Antibody design against a DUF3870 domain-containing protein from Bacillota

Target sequence: MYNKNTVYVIGHGKTSNDNAITERFKIFFIGFIIDTETDEIVDIGCSTTIPTTEEFIAGIFVGRKFDKFYEDIEQEVIRRYFGSSQKAIVVAYKDALKKYQEVKEKYY

Starting Fv, with VH and VL each numbered sequentially: VH: EVQLVQSGAEVKKPGASVKVSCKASGYTFRWFSIHWVRQAPGQGLEWIGGISIYSGKKVYRRKFQGRVTMTADTSTSTVYMELSSLRSEDTAVYYCARVIPWRFGNVWGQGTLVTVSS VL: DVQVTQSPSSLSASVGDRVTITCRSSQSLVDIVGKNKLSWYLHKPGKAPQLLIYEASNRESGVPDRFSGSGSGTDFTLTISSLQPEDFATYYCMQSYTSPYTFGQGTKVEIK

A model of the two together, with the target as the first chain:
């Protein structure tokens, strides 16, 4: 159950623009539940099939502020996540942040 | 309204056990750990251990190894700490605290006084 | 085990004074991401501890800006820039770099 003051913002991490038209590929994404009064990330979900991976990613993001880009978050990913979706996680973070800023400006 | 609400004060005899509850609300329970810290009368804060809700992994300070057990019930969002073979030195206020990888104890329970007396 | 040692054990100060408390760790608290795993807490009798500073220098939300943390590696400082009557408390540093997590012995701040 999420408070009515939260919003759900999904960031997408695309793998390559070379293949966007001609291939089917899986798009990595992270959904963020954000408290609009505090800008705190209260929950996440992502497009992984491995529960340990989702828990690890959640541990990077949950409890952090979503008011701006934080290099600390990017460094957590770069220095601790060694898998094929590493760059996609950072891209999804940036994409969701952009969308959240638009939501905040329009409605809050 | 992130809250940790603990069970009430306990009076125990030496050799008994005590089980303190810590009920969580207002946040996504599974992503956080709950750790326990105590303060004996006239003493500082002492870390006891913690439990990761998602994995169930537990870590205990060595002096409590074998006497402390931490468990979580995700259906009620409640963590329990059981301390056995109680001694008078275990008289303390016991706190639960919410922990995330970069912040220890941004939310605390109100404390539970456990008194061990003969 | 990593030990953290506070100085002083107690102090008396007047409202408006600048107060500094130091915390020294027996080893570096810098993790693989470059973060100092040291926190500061305020603790009043009958109340739960309150987080003031995390990762050595980050102020927790809702904590007045007169509280600041500094330092790196093994040497850390909590500063209260202008002591207020409500700041009478015992202050603790804590390392969360490695298990077992350990608190300093505490610094009692008395207002006079």
């Amino acid at each position: 159950m999420y408070n009515k003051n939260t919003v759900y913002v999904i960031g997408h991490g695309k793998t390559s623009n070379d293949n966007a038209i001609t291939e089917r590929f899986k798009i990595f994404f992270i959904g963020f539940i954000i408290d609009t009064e505090t800008d705190e990330i209260v929950d996440i979900g992502c497009s992984t099939t491995i529960p340990t991976t989702e828990e690890f990613i959640a541990g990077i993001f949950v409890g952090r502020k979503f008011d701006k880009f934080y290099e600390d978050i990017e460094q957590e990913v770069i220095r601790r996540y060694f898998g094929s979706s590493q760059k996609a996680i950072v891209v999804a973070y940036k994409d969701a942040l952009k969308k959240y800023q638009e939501v905040k400006e329009k409605y809050y | 309204e992130v809250q940790l609400v603990q069970s009430g004060a306990e009076v125990k005899k030496p050799g008994a056990s005590v089980k303190v509850s810590c009920k969580a609300s207002g946040y996504t329970f599974r992503w956080f750990s709950i750790h326990w810290v105590r303060q004996a009368p006239g003493q500082g804060l002492e870390w006891i251990g913690g439990i990761s809700i998602y994995s169930g992994k537990k870590v205990y300070r060595r002096k409590f190894q074998g006497r402390v057990t931490m468990t979580a019930d995700t259906s009620t969002s409640t963590v329990y700490m059981e301390l056995s073979s109680l001694r008078s030195e275990d008289t303390a206020v016991y706190y639960c605290a919410r922990v995330i990888p970069w912040r220890f104890g941004n939310v605390w329970g109100q404390g539970t006084l456990v008194t061990v007396s003969s | 085990d990593v030990q953290v040692t506070q100085s002083p054990s107690s102090l008396s100060a007047s409202v408006g004074d600048r107060v500094t408390i130091t915390c020294r760790s027996s080893q570096s608290l810098v993790d693989i991401v470059g973060k100092n795993k040291l926190s500061w807490y305020l603790h009043k009798p009958g109340k739960a501890p309150q987080l003031l500073i995390y990762e050595a220098s980050n102020r927790e939300s809702g904590v007045p800006d007169r509280f600041s943390g500094s330092g790196s590696g093994t040497d850390f400082t909590l500063t209260i820039s202008s002591l207020q009557p409500e700041d009478f408390a015992t202050y603790y540093c804590m390392q969360s770099y490695t298990s077992p997590y350990t608190f300093g012995q505490g610094t009692k701040v008395e207002i006079k």

All structures and binding changes here are computed predictions, not measurements.

Round 1. The starting design, our first template, receives VH Trp102Glu and Arg103Asn. Trp102 lies against target Gly63 and Arg64, while Arg103 grazes Gly63. The variant comes out far behind in the prediction and is dropped. It has no reliable pose, perhaps because glutamate cannot cover this target loop as a broad indole ring does.

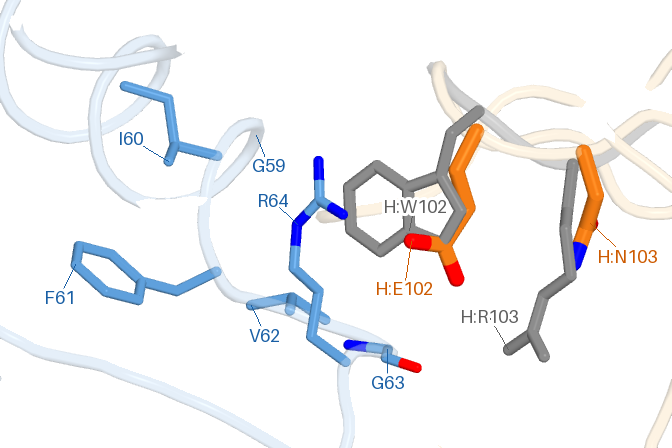
VH Trp102Glu and Arg103Asn are overlaid on the template pose by target Gly59 to Arg64, with old side chains gray, new ones orange and target residues blue. Only one of the repeated predictions is pictured each time, with dashes for its possible hydrogen bonds; the description keeps to bonds found in a majority of the models.

Round 2. VH Thr28Met replaces a threonine that hydrogen-bonds to the target's Val42 backbone and touches Asp43. VL Val33Asn replaces a valine nestled against target Gln75, Glu76, Arg79 and Arg80. The prediction puts the pair far behind, and the template stays. Placement is uncertain; methionine may be too long, or asparagine too polar for the carbon stretches of those helical side chains.

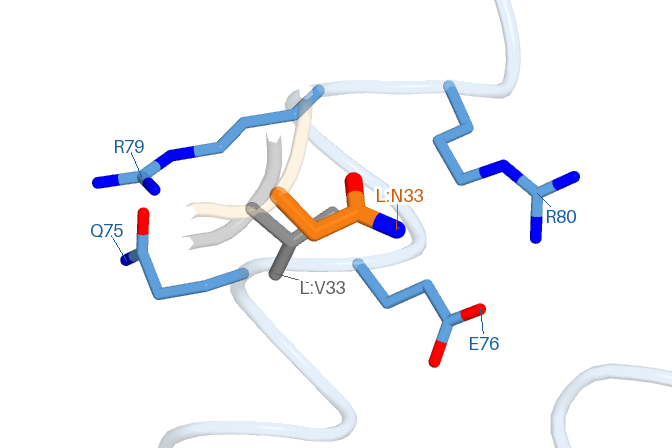
VL Val33Asn is shown with target Gln75, Glu76, Arg79 and Arg80.

Round 3. VH Tyr54Met changes the ring resting on target Pro51 and Glu55, and VH Trp102Tyr the ring on Gly63 and Arg64. Together they fall far behind in the prediction and are discarded. No dependable pose emerges, suggesting that VH 54 needs a ring, that tyrosine cannot replace the indole, or both.

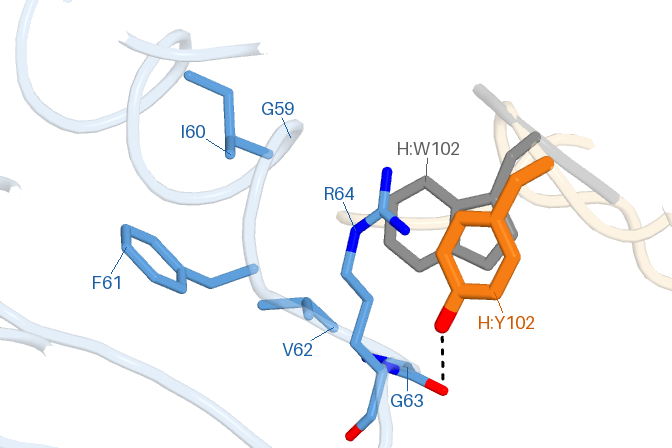
VH Trp102Tyr appears beside target Gly59 to Arg64.

Round 4. The edits are VH Tyr54Asp, Ser55Thr, Pro101Ala and Arg103Asn. Tyr54 covers target Pro51 and Glu55, Pro101 sits on Gly59, and Ser55 and Arg103 brush Glu55 and Gly63 respectively. Far behind in the prediction, the set is rejected. The model cannot place it confidently, and repulsion between the new aspartate and target Glu55 is one possible cause.

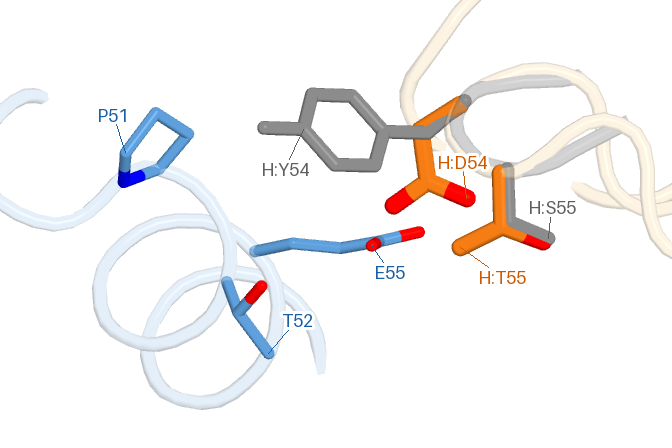
VH Tyr54Asp and Ser55Thr are overlaid on the template pose near target Pro51, Thr52 and Glu55.

Round 5. VH Arg30Lys, Trp31Lys and Trp102Gln join VL Val33Glu. Arg30 skims target Asp43 and Ile44; Trp31 hydrogen-bonds to Asp43 and spreads over Glu54, Glu55, Ala58 and Val62. Trp102 and Val33 rest on the target's Gly63 loop and Glu76 helix respectively. This variant lands far behind in the prediction and is dropped. It lacks a trustworthy pose, plausibly because flexible polar chains cannot replace the tryptophans' packing.

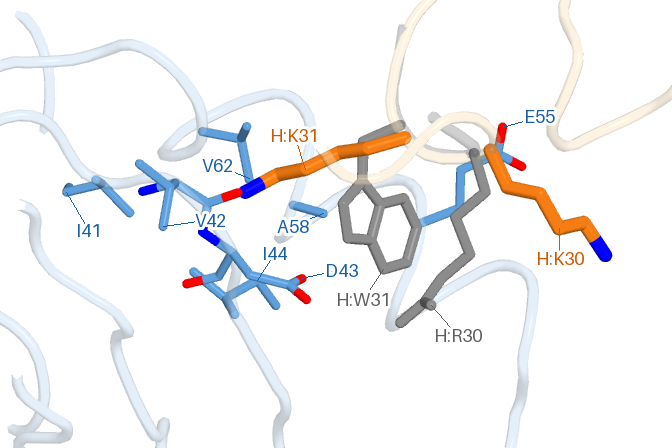
VH Trp31Lys and Arg30Lys are overlaid on the template pose by target Asp43, Glu55, Ala58 and Val62.

Round 6. VH Ser52Lys and Ile100Leu alter marginal contacts, the serine's with target Glu55 and the isoleucine's with Val62 and Gly63. The pair comes out ahead in the prediction and becomes the template. Lys52 still only grazes Glu55, but Leu100 packs against Val62, and VH Trp102 gains a hydrogen bond to the Val62 backbone. Leucine's shape may seat the loop better, and lysine may suit its acidic neighbour.

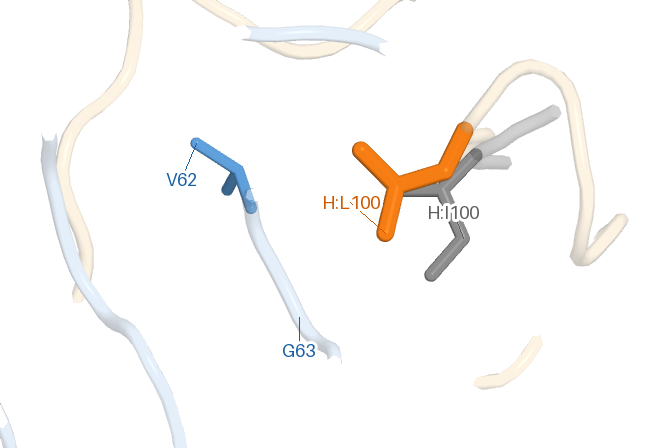
VH Ile100Leu is shown with target Val62 and Gly63.

Round 7. VH Arg30Lys changes an arginine now salt-bridged to target Asp43, while VH Trp102Glu removes the indole along target Val62 to Arg64. In the prediction the variant trails far behind, so the template holds. No pose is convincing. Since lysine preserves the charge, the lost tryptophan is the likelier cause.

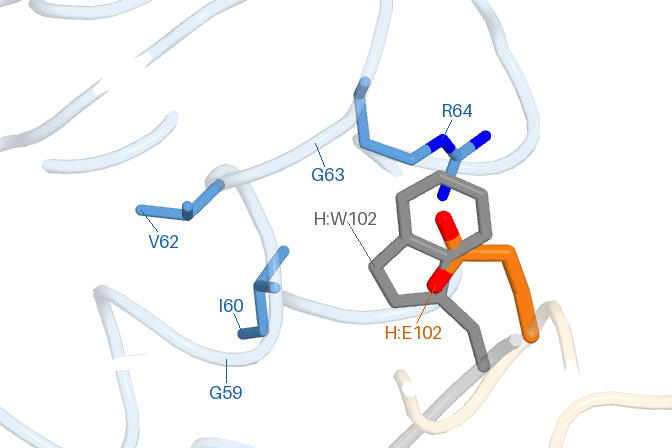
VH Trp102Glu appears by target Val62, Gly63 and Arg64.

Round 8. This round combines VH Thr28Gly, Ser55Lys, Pro101Leu and Arg103His. Thr28 meets target Val42 and Asp43, Pro101 meets Gly59, Ser55 brushes Glu55, and Arg103 brushes Glu40 and Gly63. The set finishes far behind in the prediction and is not kept. Gly28 hydrogen-bonds to Val42 backbone to backbone, Leu101 reaches target Arg80, and VH Lys52 and Arg98 form salt bridges to Glu55 and Glu40. However, VH Leu100's packing and Trp102's hydrogen bond at target Val62 vanish, which may outweigh the gains.

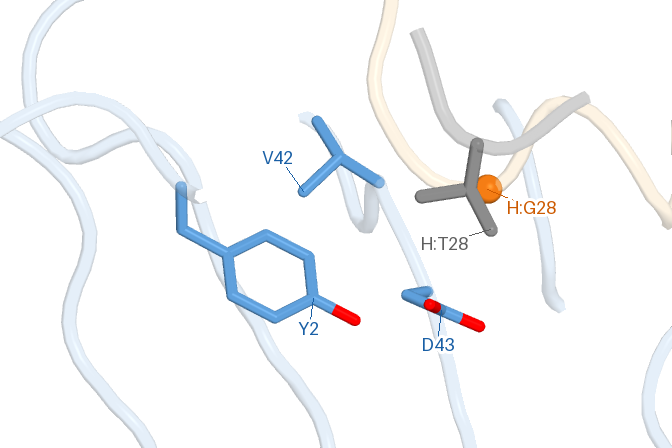
VH Thr28Gly is shown with target Tyr2, Val42 and Asp43.

Round 9. VH Tyr54Met, Ser55Gly and Leu100Ile change residues facing target Pro51, Glu55 and Val62, and VL Lys35Glu reverses a charge paired with target Asp72. The prediction leaves them far behind, and none is retained. The pose is unresolved; turning a salt bridge into facing acids probably contributes.

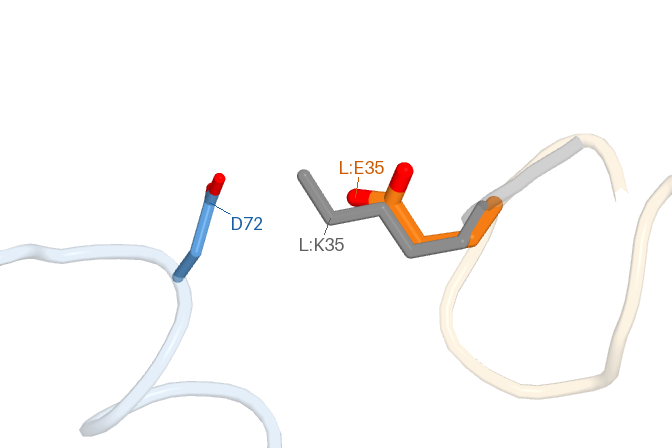
VL Lys35Glu is overlaid on the template pose beside target Asp72.

Round 10. VH Arg103Lys alters a light contact with target Glu40 and Gly63, and VL Lys35Gly removes the side chain bridging to Asp72. The template survives, as the variant comes out far behind in the prediction. Without a reliable pose, we can only suspect that the salt bridge matters more than the conservative swap.

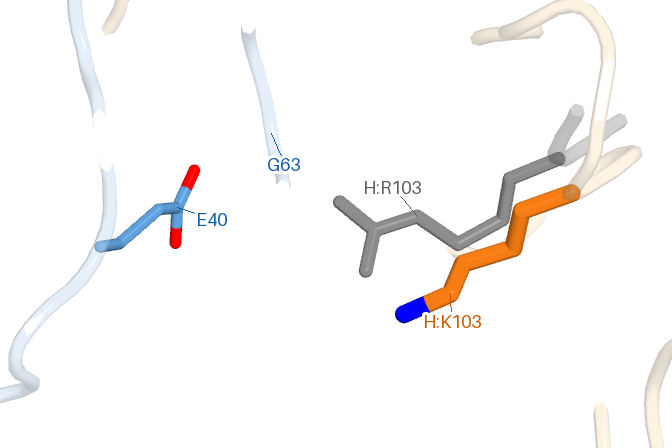
VH Arg103Lys appears with target Glu40 and Gly63.

Round 11. VH Trp31Lys replaces the indole between target Asp43 and the Glu55 helix, and VH Tyr54His the ring on Pro51 and Glu55. This pair ends far behind in the prediction and is set aside. Its placement is uncertain, hinting that positive charge alone cannot replace aromatic packing on this acidic patch.

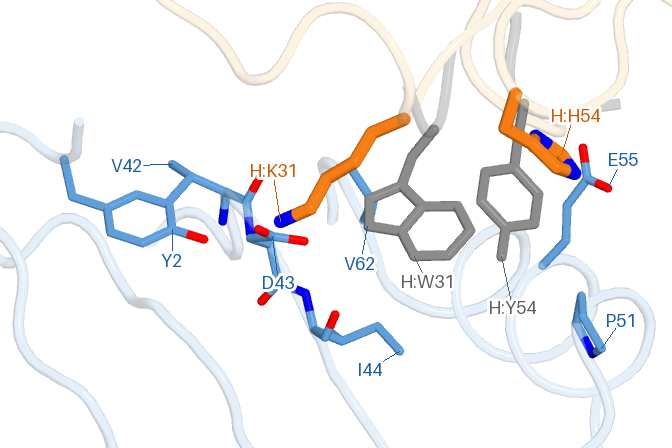
VH Trp31Lys and Tyr54His are overlaid on the template pose near target Asp43, Pro51, Glu55 and Val62.

Round 12. VH Thr28Ser trims the residue against target Val42 and Asp43, and VH Trp102Arg replaces the ring along Val62 to Arg64. Far behind in the prediction, the pair is dropped. There is no dependable pose; the new arginine may pack poorly and repel target Arg64.

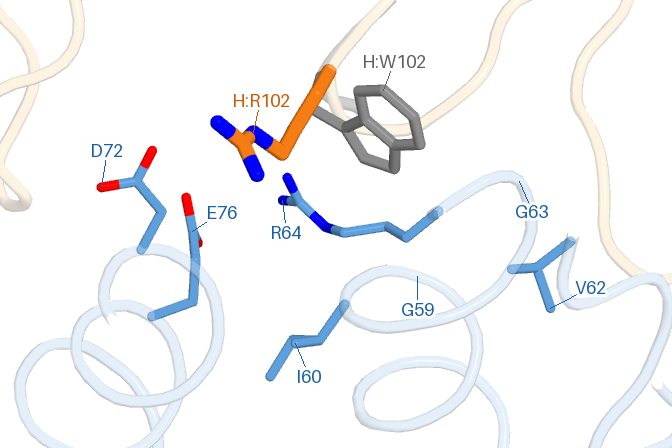
VH Trp102Arg is overlaid on the template pose by target Val62, Arg64, Asp72 and Glu76.

Round 13. VH Phe32Tyr adds a hydroxyl to the ring on target Val62, and VH Tyr54Phe removes one from the ring on Pro51 and Glu55. The prediction puts this variant ahead, making it the template. Both rings keep their partners, so the contacts do not explain the gain.

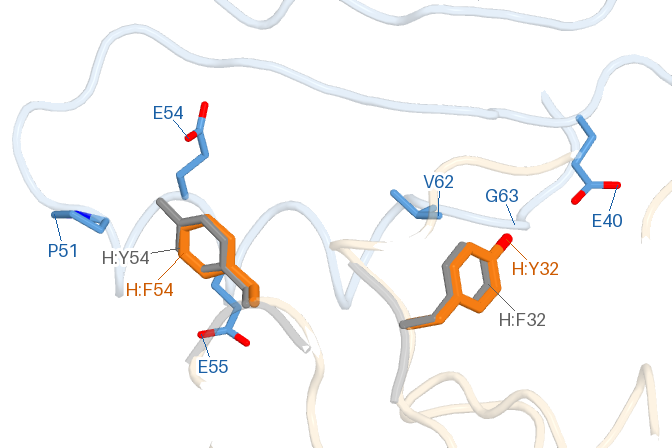
VH Tyr54Phe and Phe32Tyr are shown with target Glu40, Pro51, Glu55 and Val62.

Round 14. VH Leu100Val shortens the residue on target Val62, and VH Pro101Tyr enlarges the one on Gly59. They come out far behind in the prediction and are discarded. Tyr101 hydrogen-bonds to target Glu76 and Arg80, but Val100 merely grazes Gly59, and VH Trp102 loses its bond to Val62. As in round 8, new polar contacts seem poor compensation for releasing Val62.

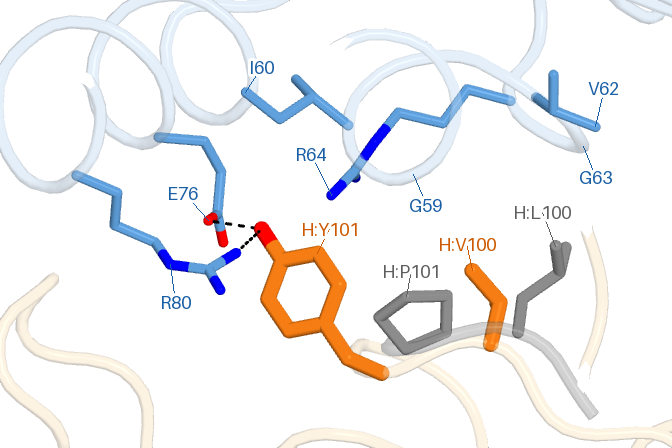
VH Pro101Tyr and Leu100Val appear with target Gly59, Val62, Glu76 and Arg80.

Round 15. VH Thr28Val, Tyr32Ala and Ser55Arg accompany VL Ile32Thr. Thr28 meets target Val42 and Asp43, Tyr32 covers Val62, Ser55 brushes Glu55, and Ile32 leans on Arg80 while its backbone hydrogen-bonds to Arg79. The set falls far behind in the prediction, leaving the template unchanged. Val28 touches target Tyr2 and Asp43, and Arg55 makes only glancing contacts. Ala32 loses Val62 and VL Thr32 loses Arg80, so reduced packing is a likely cause.

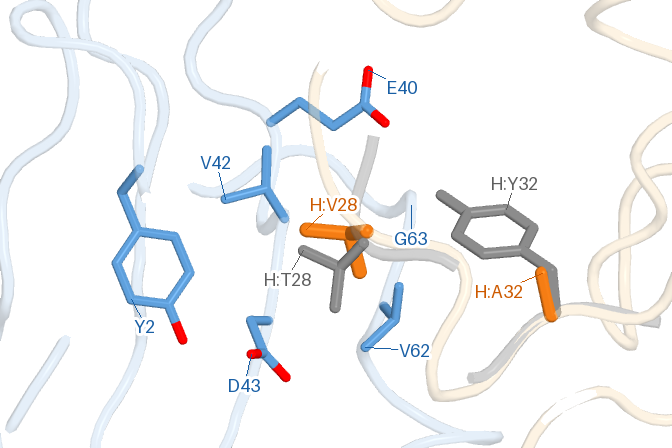
VH Thr28Val and Tyr32Ala are shown with target Tyr2, Val42, Asp43 and Val62.

Round 16. VH Thr28Val returns with VH Asn106Asp, VL Glu60Ala and VL Thr98Gln. Of the old residues, only Thr28 steadily touches the target, at Val42 and Asp43. Ahead in the prediction, this variant becomes the template. Val28 gives up the hydrogen bond and rests against target Tyr2, Val42 and Asp43, while the others still make no steady contact. Its nonpolar fit may help, but valine was also present in round 15, and the other edits could act indirectly.

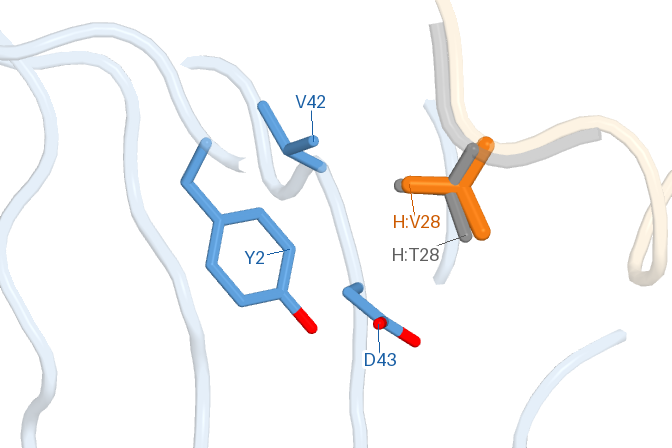
VH Thr28Val appears beside target Tyr2, Val42 and Asp43.

Round 17. VH Val28Ile and Phe54Tyr enlarge residues at the target's Val42 and Pro51 patches, and VL Ile32Trp and Val33Tyr enlarge those along its Gln75 to Arg80 helix. The prediction places the set far behind, and it is rejected. Tyr54 keeps the same partners, but Ile28 loses Val42. Trp32 shifts to target Arg79 and Phe82, and Tyr33 gains Arg79 but leaves Gln75 and Glu76. The rings may be too bulky for this helix face.

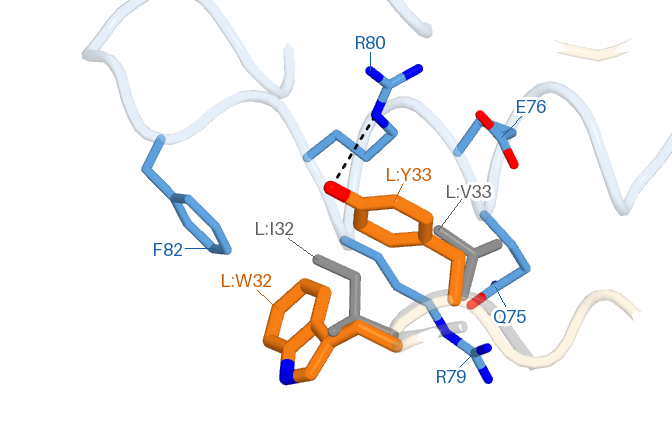
VL Val33Tyr and Ile32Trp are shown with target Gln75, Glu76, Arg79, Arg80 and Phe82.

Round 18. VH Trp102Asp replaces the indole along target Val62 to Arg64, and VL Ile32Glu the residue at Arg79 and Arg80. The pair comes out far behind in the prediction and is dropped. Glu32 gains a salt bridge to Arg80, and VH Arg103 a hydrogen bond to the target's Gly63 backbone, but Asp102 scarcely reaches Arg64. Losing the indole probably costs more than these additions return.

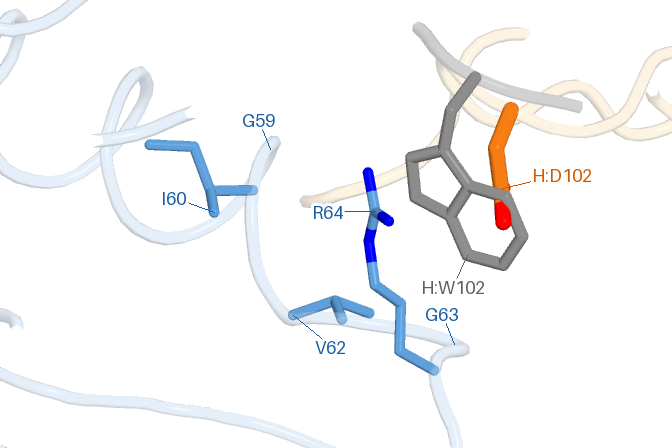
VH Trp102Asp appears by target Val62, Gly63 and Arg64.

The best design is the round 16 template, far ahead of the start in the prediction. It carries VH Thr28Val, Phe32Tyr, Ser52Lys, Tyr54Phe, Ile100Leu and Asn106Asp, with VL Glu60Ala and Thr98Gln.

Final sequence: VH: EVQLVQSGAEVKKPGASVKVSCKASGYVFRWYSIHWVRQAPGQGLEWIGGIKIFSGKKVYRRKFQGRVTMTADTSTSTVYMELSSLRSEDTAVYYCARVLPWRFGDVWGQGTLVTVSS VL: DVQVTQSPSSLSASVGDRVTITCRSSQSLVDIVGKNKLSWYLHKPGKAPQLLIYEASNRASGVPDRFSGSGSGTDFTLTISSLQPEDFATYYCMQSYQSPYTFGQGTKVEIK

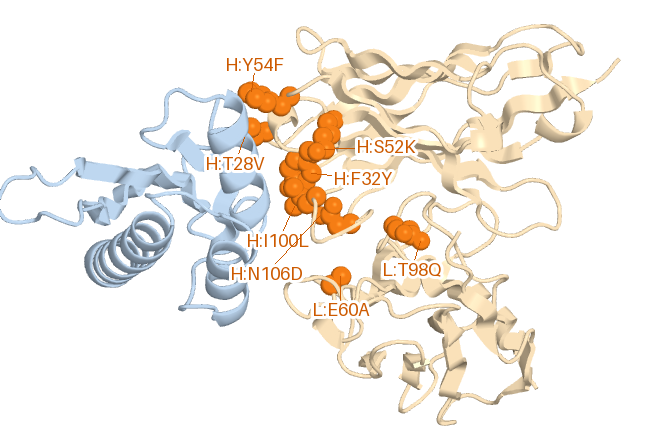
The final complex shows the target in pale blue and the binder in pale orange, with side chains changed from the start as orange spheres.

Because edits always came in groups, each position's preference is an inference. The predictions favor close packing around target Val62, from tryptophans at VH 31 and 102, an aromatic ring at VH 32 and leucine at VH 100, with VH Pro101 against target Gly59. They also favor phenylalanine at VH 54 over target Pro51 and Glu55, and a small branched residue at VH 28 by Val42.

Along the target's Gln75 to Arg80 helix, the predictions favor the aliphatic VL Ile32 and Val33. Positive charge suits VH 30 and VL 35, where arginine and lysine pair with target Asp43 and Asp72. The predictions argue against replacing either tryptophan, placing acids at VH 54 or VL 35, adding bulk at VH 101 or VL 32 and 33, and trading the hold on target Val62 for extra polar contacts.